The target was a bacterial HopJ type III effector protein, possibly a single domain of it.

Target sequence: MQALKDGKADFEDTMAVISENYSFTPCSFRNGSGDLMVSNAVGQNEGSLKIFSFAHLNRLDKELTLQCFGRFYQDVLDTPDAKNHKNIRSFMISGWDGIKFSSRALQLK

Starting minibinder sequence: ESQLALVESAINLLRYYLQLRKKGYSKKIRKLFKKAYKSVAKRFRAAVKAAGGKMSKEVKAEKKELDELEAEAAAEEAAEAQ

Modelled complex:
């Protein structure tokens, strides 16, 4: 992975740690509540599913979980009125209280 | 917060940090995992203190493993600073 060798990747570094240490089984998950709730069907938003699952298993708090998104979290901070990255935006508001997994997506190898 | 869950998470996060160092990953991602480890380890120590220092046999075994990993990480950081 060329970007990882250069030491400049951020989101991809998180993905590499996850893929090296866990097997992945897609599942659905919900994020947030009310108007901000994001329903993620099986196969949707797998990057978010992996990060939330990894952070949940490893007891990361809200802010450290958000930092695992790397540049995408910074994009959200820079564009408070945009409508992209809905899972990051919803988690910023509701945190762990709004997360519900349908099953276990990550298993330690 | 369960003592066992916290110490197990601290061990895992410190292992991921060491993996990132060995593979030459960016300082940014290494720092993130070091911060995550420190956060969870702090919560573990607080939970032990709240219990009057008492730990189950299983938690004691995991703490010994954590201590060994912390010594390994400190030694690697000291060697790199040379």
């Amino acid at each position: 992975m060329q970007a990882l060798k250069d030491g400049k990747a951020d989101f991809e570094d998180t993905m590499a740690v996850i893929s090296e240490n866990y097997s992945f089984t897609p599942c659905s998950f919900r994020n947030g509540s009310g108007d901000l709730m994001v329903s993620n069907a099986v196969g949707q938003n797998e990057g978010s599913l992996k990060i939330f699952s990894f952070a949940h298993l490893n007891r990361l708090d809200k802010e450290l979980t958000l930092q695992c998104f790397g540049r995408f979290y910074q994009d959200v901070l820079d564009t408070p009125d945009a409508k992209n990255h809905k899972n990051i935006r919803s988690f910023m508001i509701s945190g762990w209280d709004g997360i519900k997994f349908s099953s276990r997506a990550l298993q330690l190898k | 917060e369960s003592q066992l869950a916290l110490v197990e998470s601290a061990i895992n996060l410190l292992r991921y940090y060491l993996q990132l160092r060995k593979k030459g990953y960016s300082k940014k991602i290494r720092k993130l995992f070091k911060k995550a480890y420190k956060s969870v380890a702090k919560r573990f120590r607080a939970a032990v203190k709240a219990a009057g220092g008492k730990m189950s046999k299983e938690v004691k075994a995991e703490k010994k493993e954590l201590d060994e990993l912390e010594a390994e990480a400190a030694a690697e950081e000291a060697a790199e600073a040379q």

All structures and binding changes described here came from computational prediction, not from measurement.

The first design combined p.Leu13Arg and p.Tyr16Ile in the binder's helix 1. In the modelled complex, it bound far less favorably than the baseline, the starting sequence. Leu13 had packed against target Asn58 and Leu60, and Tyr16 against target Val17, Asn21, Tyr22 and Phe54, with a hydrogen bond to Tyr22. The binder adopted a different pose, in which Arg13 formed a salt bridge with target Asp13 and Ile16 had no stable contact. The new ion pair apparently could not replace the lost packing.

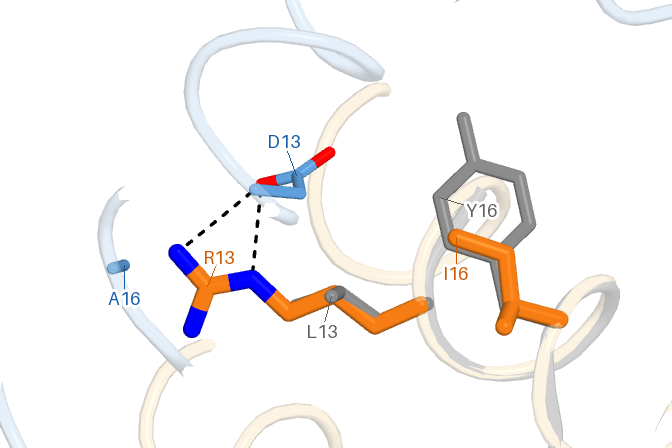
Changes p.Leu13Arg and p.Tyr16Ile near target Asp13 and Ala16, with the old binder laid onto the new pose (old side chains gray, new orange, target blue). In every panel, a dashed line is a polar contact in that particular model; some don't hold up in repeat predictions, and the text doesn't count them.

For p.Leu20Tyr, in helix 1, the predicted consequence was a loss of affinity. Leu20 had rested on target Val17; tyrosine also reached target Asp13 and hydrogen-bonded to Thr14. However, the pose shifted and binder Ser9 and Leu13 left target Asn58, suggesting that the larger ring displaced the helix.

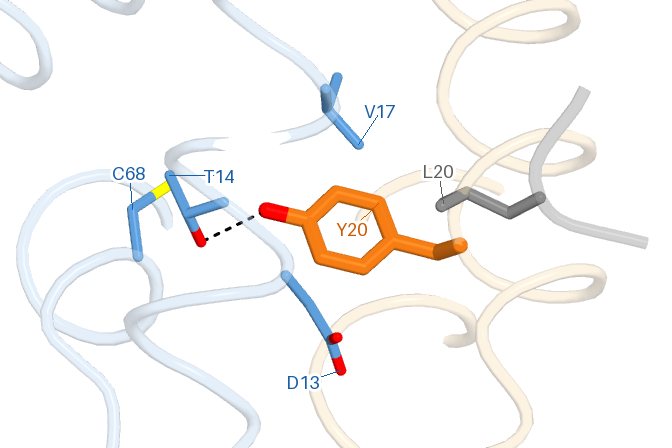
Position 20 with p.Leu20Tyr, beside target Asp13, Thr14, Val17 and Cys68.

With p.Lys28Met and p.Arg43His in helix 2, modelled association deteriorated sharply, and the binder could not be placed reliably. Lys28 had formed a salt bridge with target Asp10, and Arg43 a hydrogen bond to the backbone of target Arg59. Removing polar attachments at both ends of the helix may have been too costly.

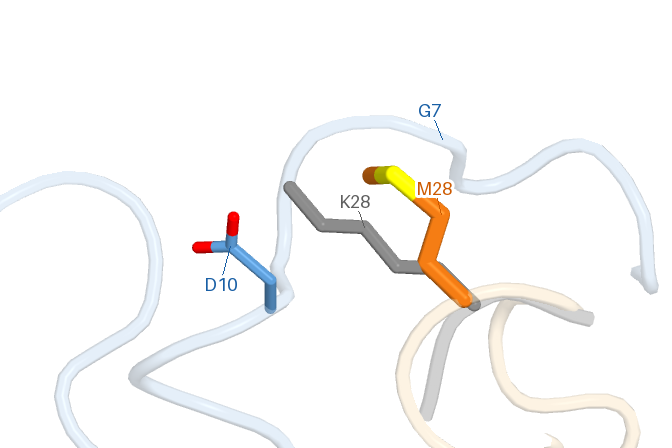
The p.Lys28Met change near target Gly7 and Asp10.

The design carrying p.Ala5Leu and p.Gln19Ile in helix 1 was predicted to bind about as favorably as the baseline and was not kept. Leu5 packed against target Arg59, which alanine had only grazed, while Ile19 lost the hydrogen bond from glutamine to target Asn21. The effects may have cancelled, or both may have been small.

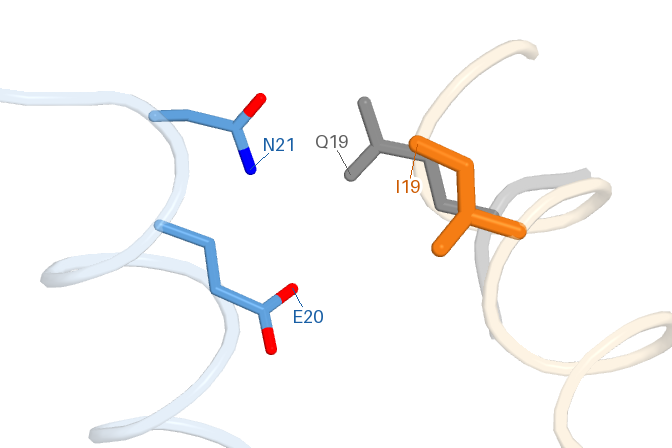
The p.Gln19Ile change beside target Glu20 and Asn21.

Introducing p.Phe33Arg into helix 2 brought a large predicted loss, with no dependable binding pose. Phe33 had packed against target Val17 and Phe54, a hydrophobic surface that probably could not accommodate a buried charge.

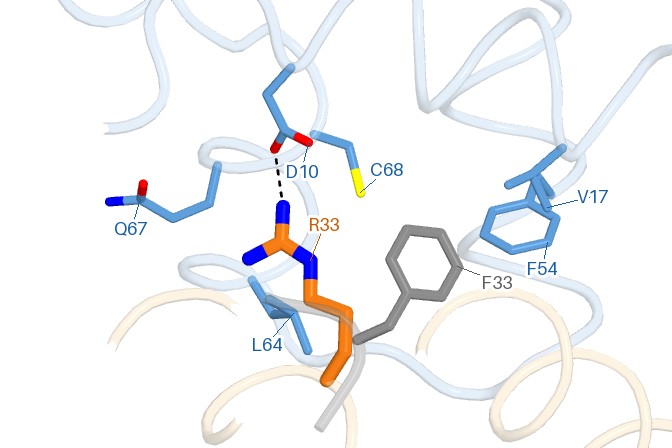
Position 33 with p.Phe33Arg, among target Asp10, Val17, Phe54, Leu64, Gln67 and Cys68.

With p.Ser9Ala and p.Tyr16His, computed association worsened greatly, leaving the pose uncertain. In helix 1, Ser9 had lain against target Asn58 and Arg59. The smaller, more polar histidine may have poorly replaced tyrosine against target Val17 and Phe54, although this design did not separate the two changes.

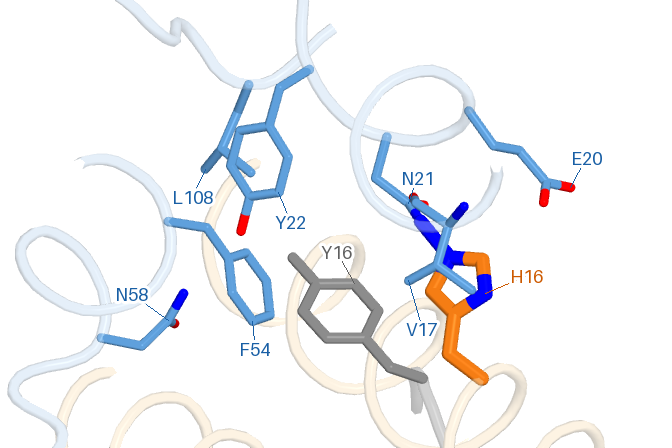
The p.Tyr16His change near target Val17, Asn21, Tyr22 and Phe54.

In the model, the design with p.Ala36Met and p.Lys42Ser in helix 2 bound far more favorably and became the baseline. Met36 packed against target Leu60, as alanine had, and binder Lys35 gained a hydrogen bond to target Gln67. Position 42 had no lasting target contact before or after. Methionine plausibly filled the hydrophobic space better, but neither change was tested alone.

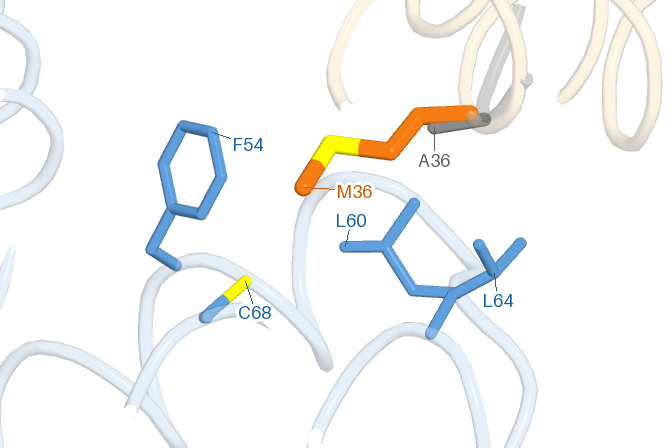
The p.Ala36Met change among target Phe54, Leu60, Leu64 and Cys68.

The pair p.Tyr16Lys and p.Gln19Asn produced a large loss in predicted binding. Lys16 still packed against target Asn21, Tyr22 and Phe54, but lacked the Val17 contact and the hydrogen bond to Tyr22. The shorter Asn19 lost the hydrogen bonds that glutamine made to target Glu20 and Asn21 in this baseline. A charge beside the target's aromatic rings may have added to the cost.

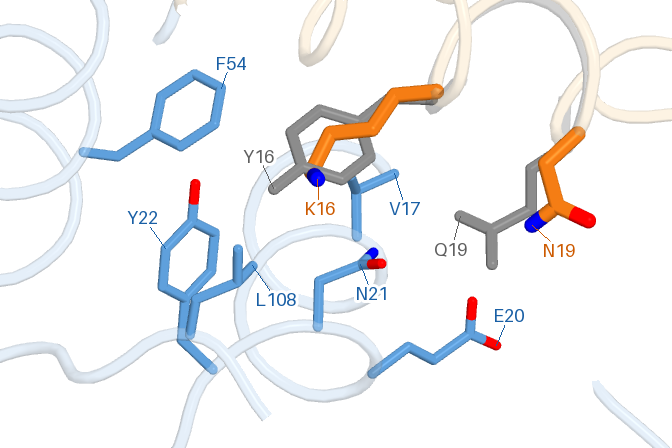
Changes p.Tyr16Lys and p.Gln19Asn near target Glu20, Asn21, Tyr22 and Phe54.

With p.Leu13Ala alone, predicted association fell steeply, and no pose was well supported. A methyl group presumably could not fill the space that leucine had occupied against target Asn58 and Leu60.

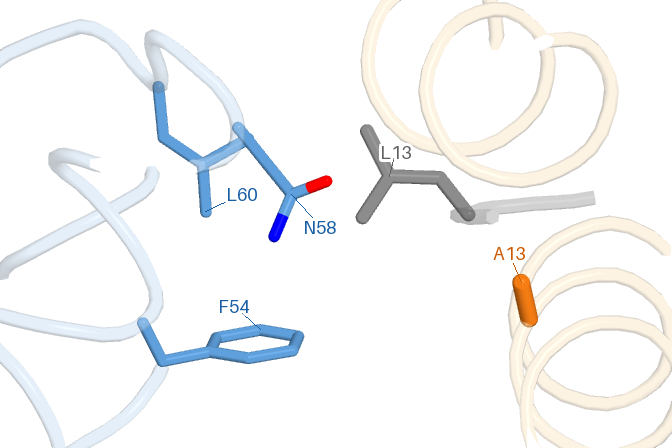
Position 13 with p.Leu13Ala, facing target Phe54, Asn58 and Leu60.

The p.Lys23Arg design, altered in helix 1, was computed to bind far less favorably than the baseline and lacked a reliable pose. Lys23 had formed a salt bridge with target Glu20. Because arginine retains the positive charge, the contacts did not explain this result.

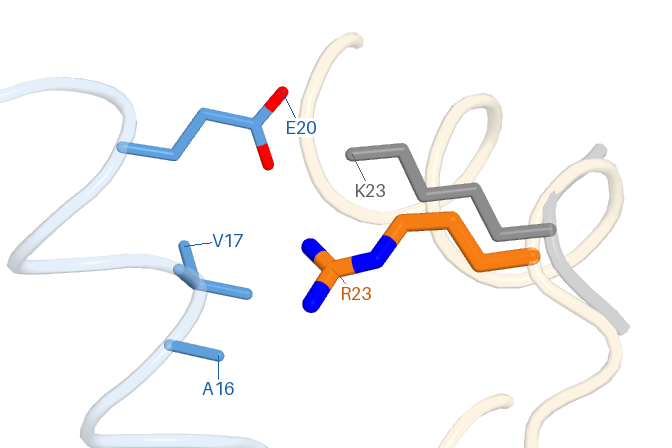
The p.Lys23Arg design laid onto the baseline pose, near target Ala16, Val17 and Glu20.

Combining p.Tyr16His with the reversion p.Met36Ala led to a large predicted loss and an unresolved pose. The changes removed the tyrosine from target Tyr22 and Phe54 and shortened the side chain against target Leu60. Both designs containing His16 thus fared poorly, though each carried a second change.

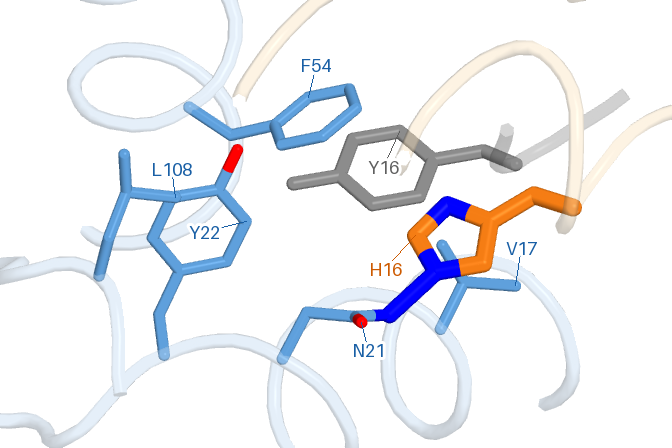
The p.Tyr16His change beside target Val17, Asn21, Tyr22, Phe54 and Leu108.

With p.Met36Ile, modelled association seemed to hold, and the baseline kept methionine. Isoleucine preserved the contact with target Leu60 and added Leu64, suggesting that this site accepted hydrophobic bulk of more than one shape.

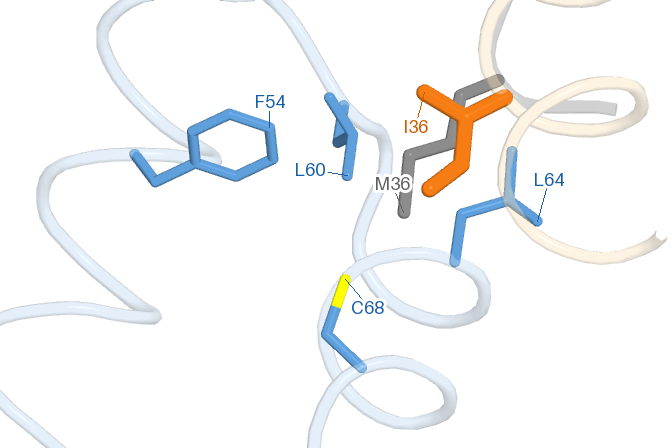
Position 36 with p.Met36Ile, among target Phe54, Leu60, Leu64 and Cys68.

The design with p.Ala5Glu and p.Lys28Trp was predicted to bind more favorably and replaced the baseline. In helix 1, Glu5 turned a marginal contact with target Arg59 into packing and a salt bridge. In helix 2, Trp28 gave up lysine's salt bridge with target Asp10 but spread its broad ring over target Asp10, Asp13 and Gly70. Binder Ser26, in the loop, also gained a hydrogen bond to target Asp13. Either change, or both, could have accounted for the gain.

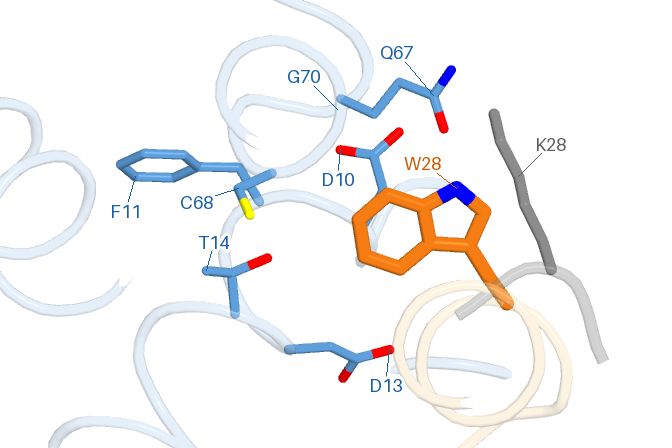
The p.Lys28Trp change near target Asp10, Asp13, Gln67 and Gly70.

For p.Tyr16Met, the computed consequence was a gain, and the change was carried forward. Methionine kept the packing against target Asn21, Tyr22 and Phe54 but lost the hydrogen bond to Tyr22, while binder Asn12 formed hydrogen bonds to target Tyr22 and Asn58. A flexible, uncharged side chain may have fitted this surface while letting Asn12 approach. Neither the ring nor its hydroxyl was therefore essential in this background.

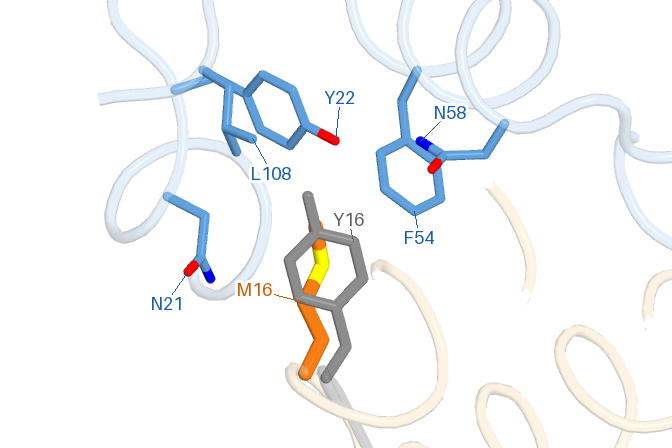
Position 16 with p.Tyr16Met, facing target Asn21, Tyr22, Phe54, Asn58 and Leu108.

With p.Ser9Ala alone, predicted association was essentially unchanged, and serine was retained. Alanine packed against the same target residues, Asn58 and Arg59. This pointed to histidine as the likelier cause of the earlier loss with p.Ser9Ala and p.Tyr16His, although the baseline had since changed.

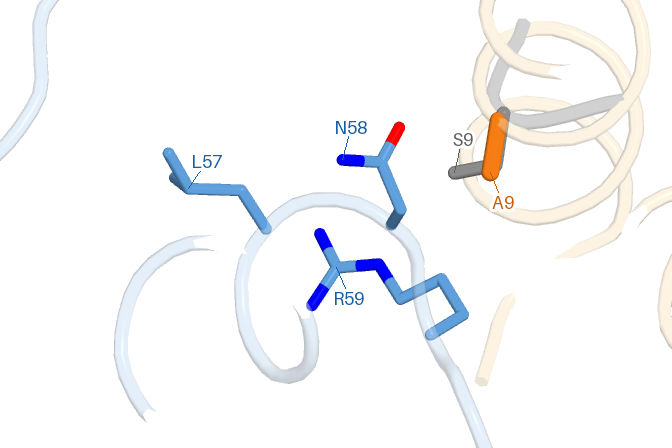
The p.Ser9Ala change beside target Leu57, Asn58 and Arg59.

The design carrying p.Val40Gln and p.Arg43His in helix 2 bound about as favorably as the baseline in the model and was not adopted. Val40 had only brushed the target, whereas Gln40 hydrogen-bonded to the backbone of target Asn58. His43 lost arginine's bond to the backbone of target Arg59, and binder Glu1 gained a salt bridge with that residue. The new polar contacts may have offset the lost one.

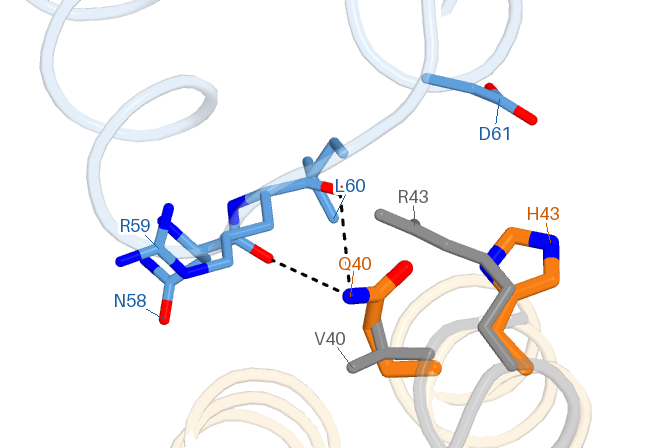
Changes p.Val40Gln and p.Arg43His near target Asn58, Arg59, Leu60 and Asp61.

The best design overall carried p.Ala5Glu, p.Tyr16Met, p.Lys28Trp, p.Ala36Met and p.Lys42Ser. It had a confidently modelled interface and was predicted to bind far more favorably than the starting minibinder.

Final sequence: ESQLELVESAINLLRMYLQLRKKGYSKWIRKLFKKMYKSVASRFRAAVKAAGGKMSKEVKAEKKELDELEAEAAAEEAAEAQ

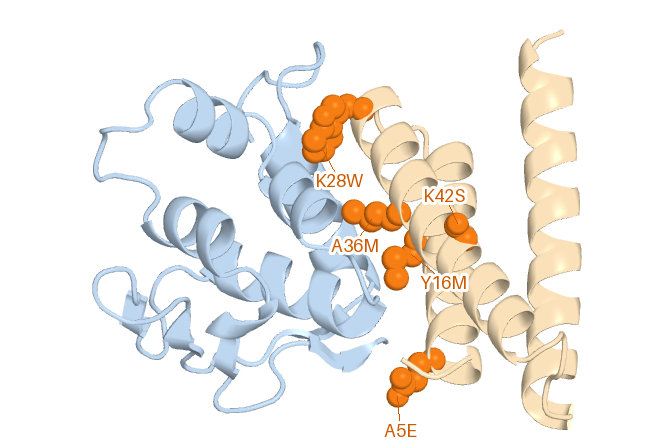
The final complex, with the target pale blue, the binder pale orange and side chains differing from the start shown as orange spheres.

Taken together, the predictions favored a hydrophobic center on the binder: Leu13 against target Asn58, Met16 against target Tyr22 and Phe54, Leu20 and Phe33 against target Val17, and methionine or isoleucine at position 36 against target Leu60. At the edges they favored Lys23 opposite target Glu20 and, as a pair, Glu5 opposite target Arg59 with Trp28 over target Asp10 and Asp13. Position 9 accepted serine or alanine, and the hydrogen bonds from Gln19 and Arg43 could be lost when other contacts were gained. The predictions argued against alanine at position 13, tyrosine at 20, and arginine at 23 or 33. Arginine at 13 and isoleucine, histidine or lysine at 16 also appeared unfavorable, though only tested alongside other changes.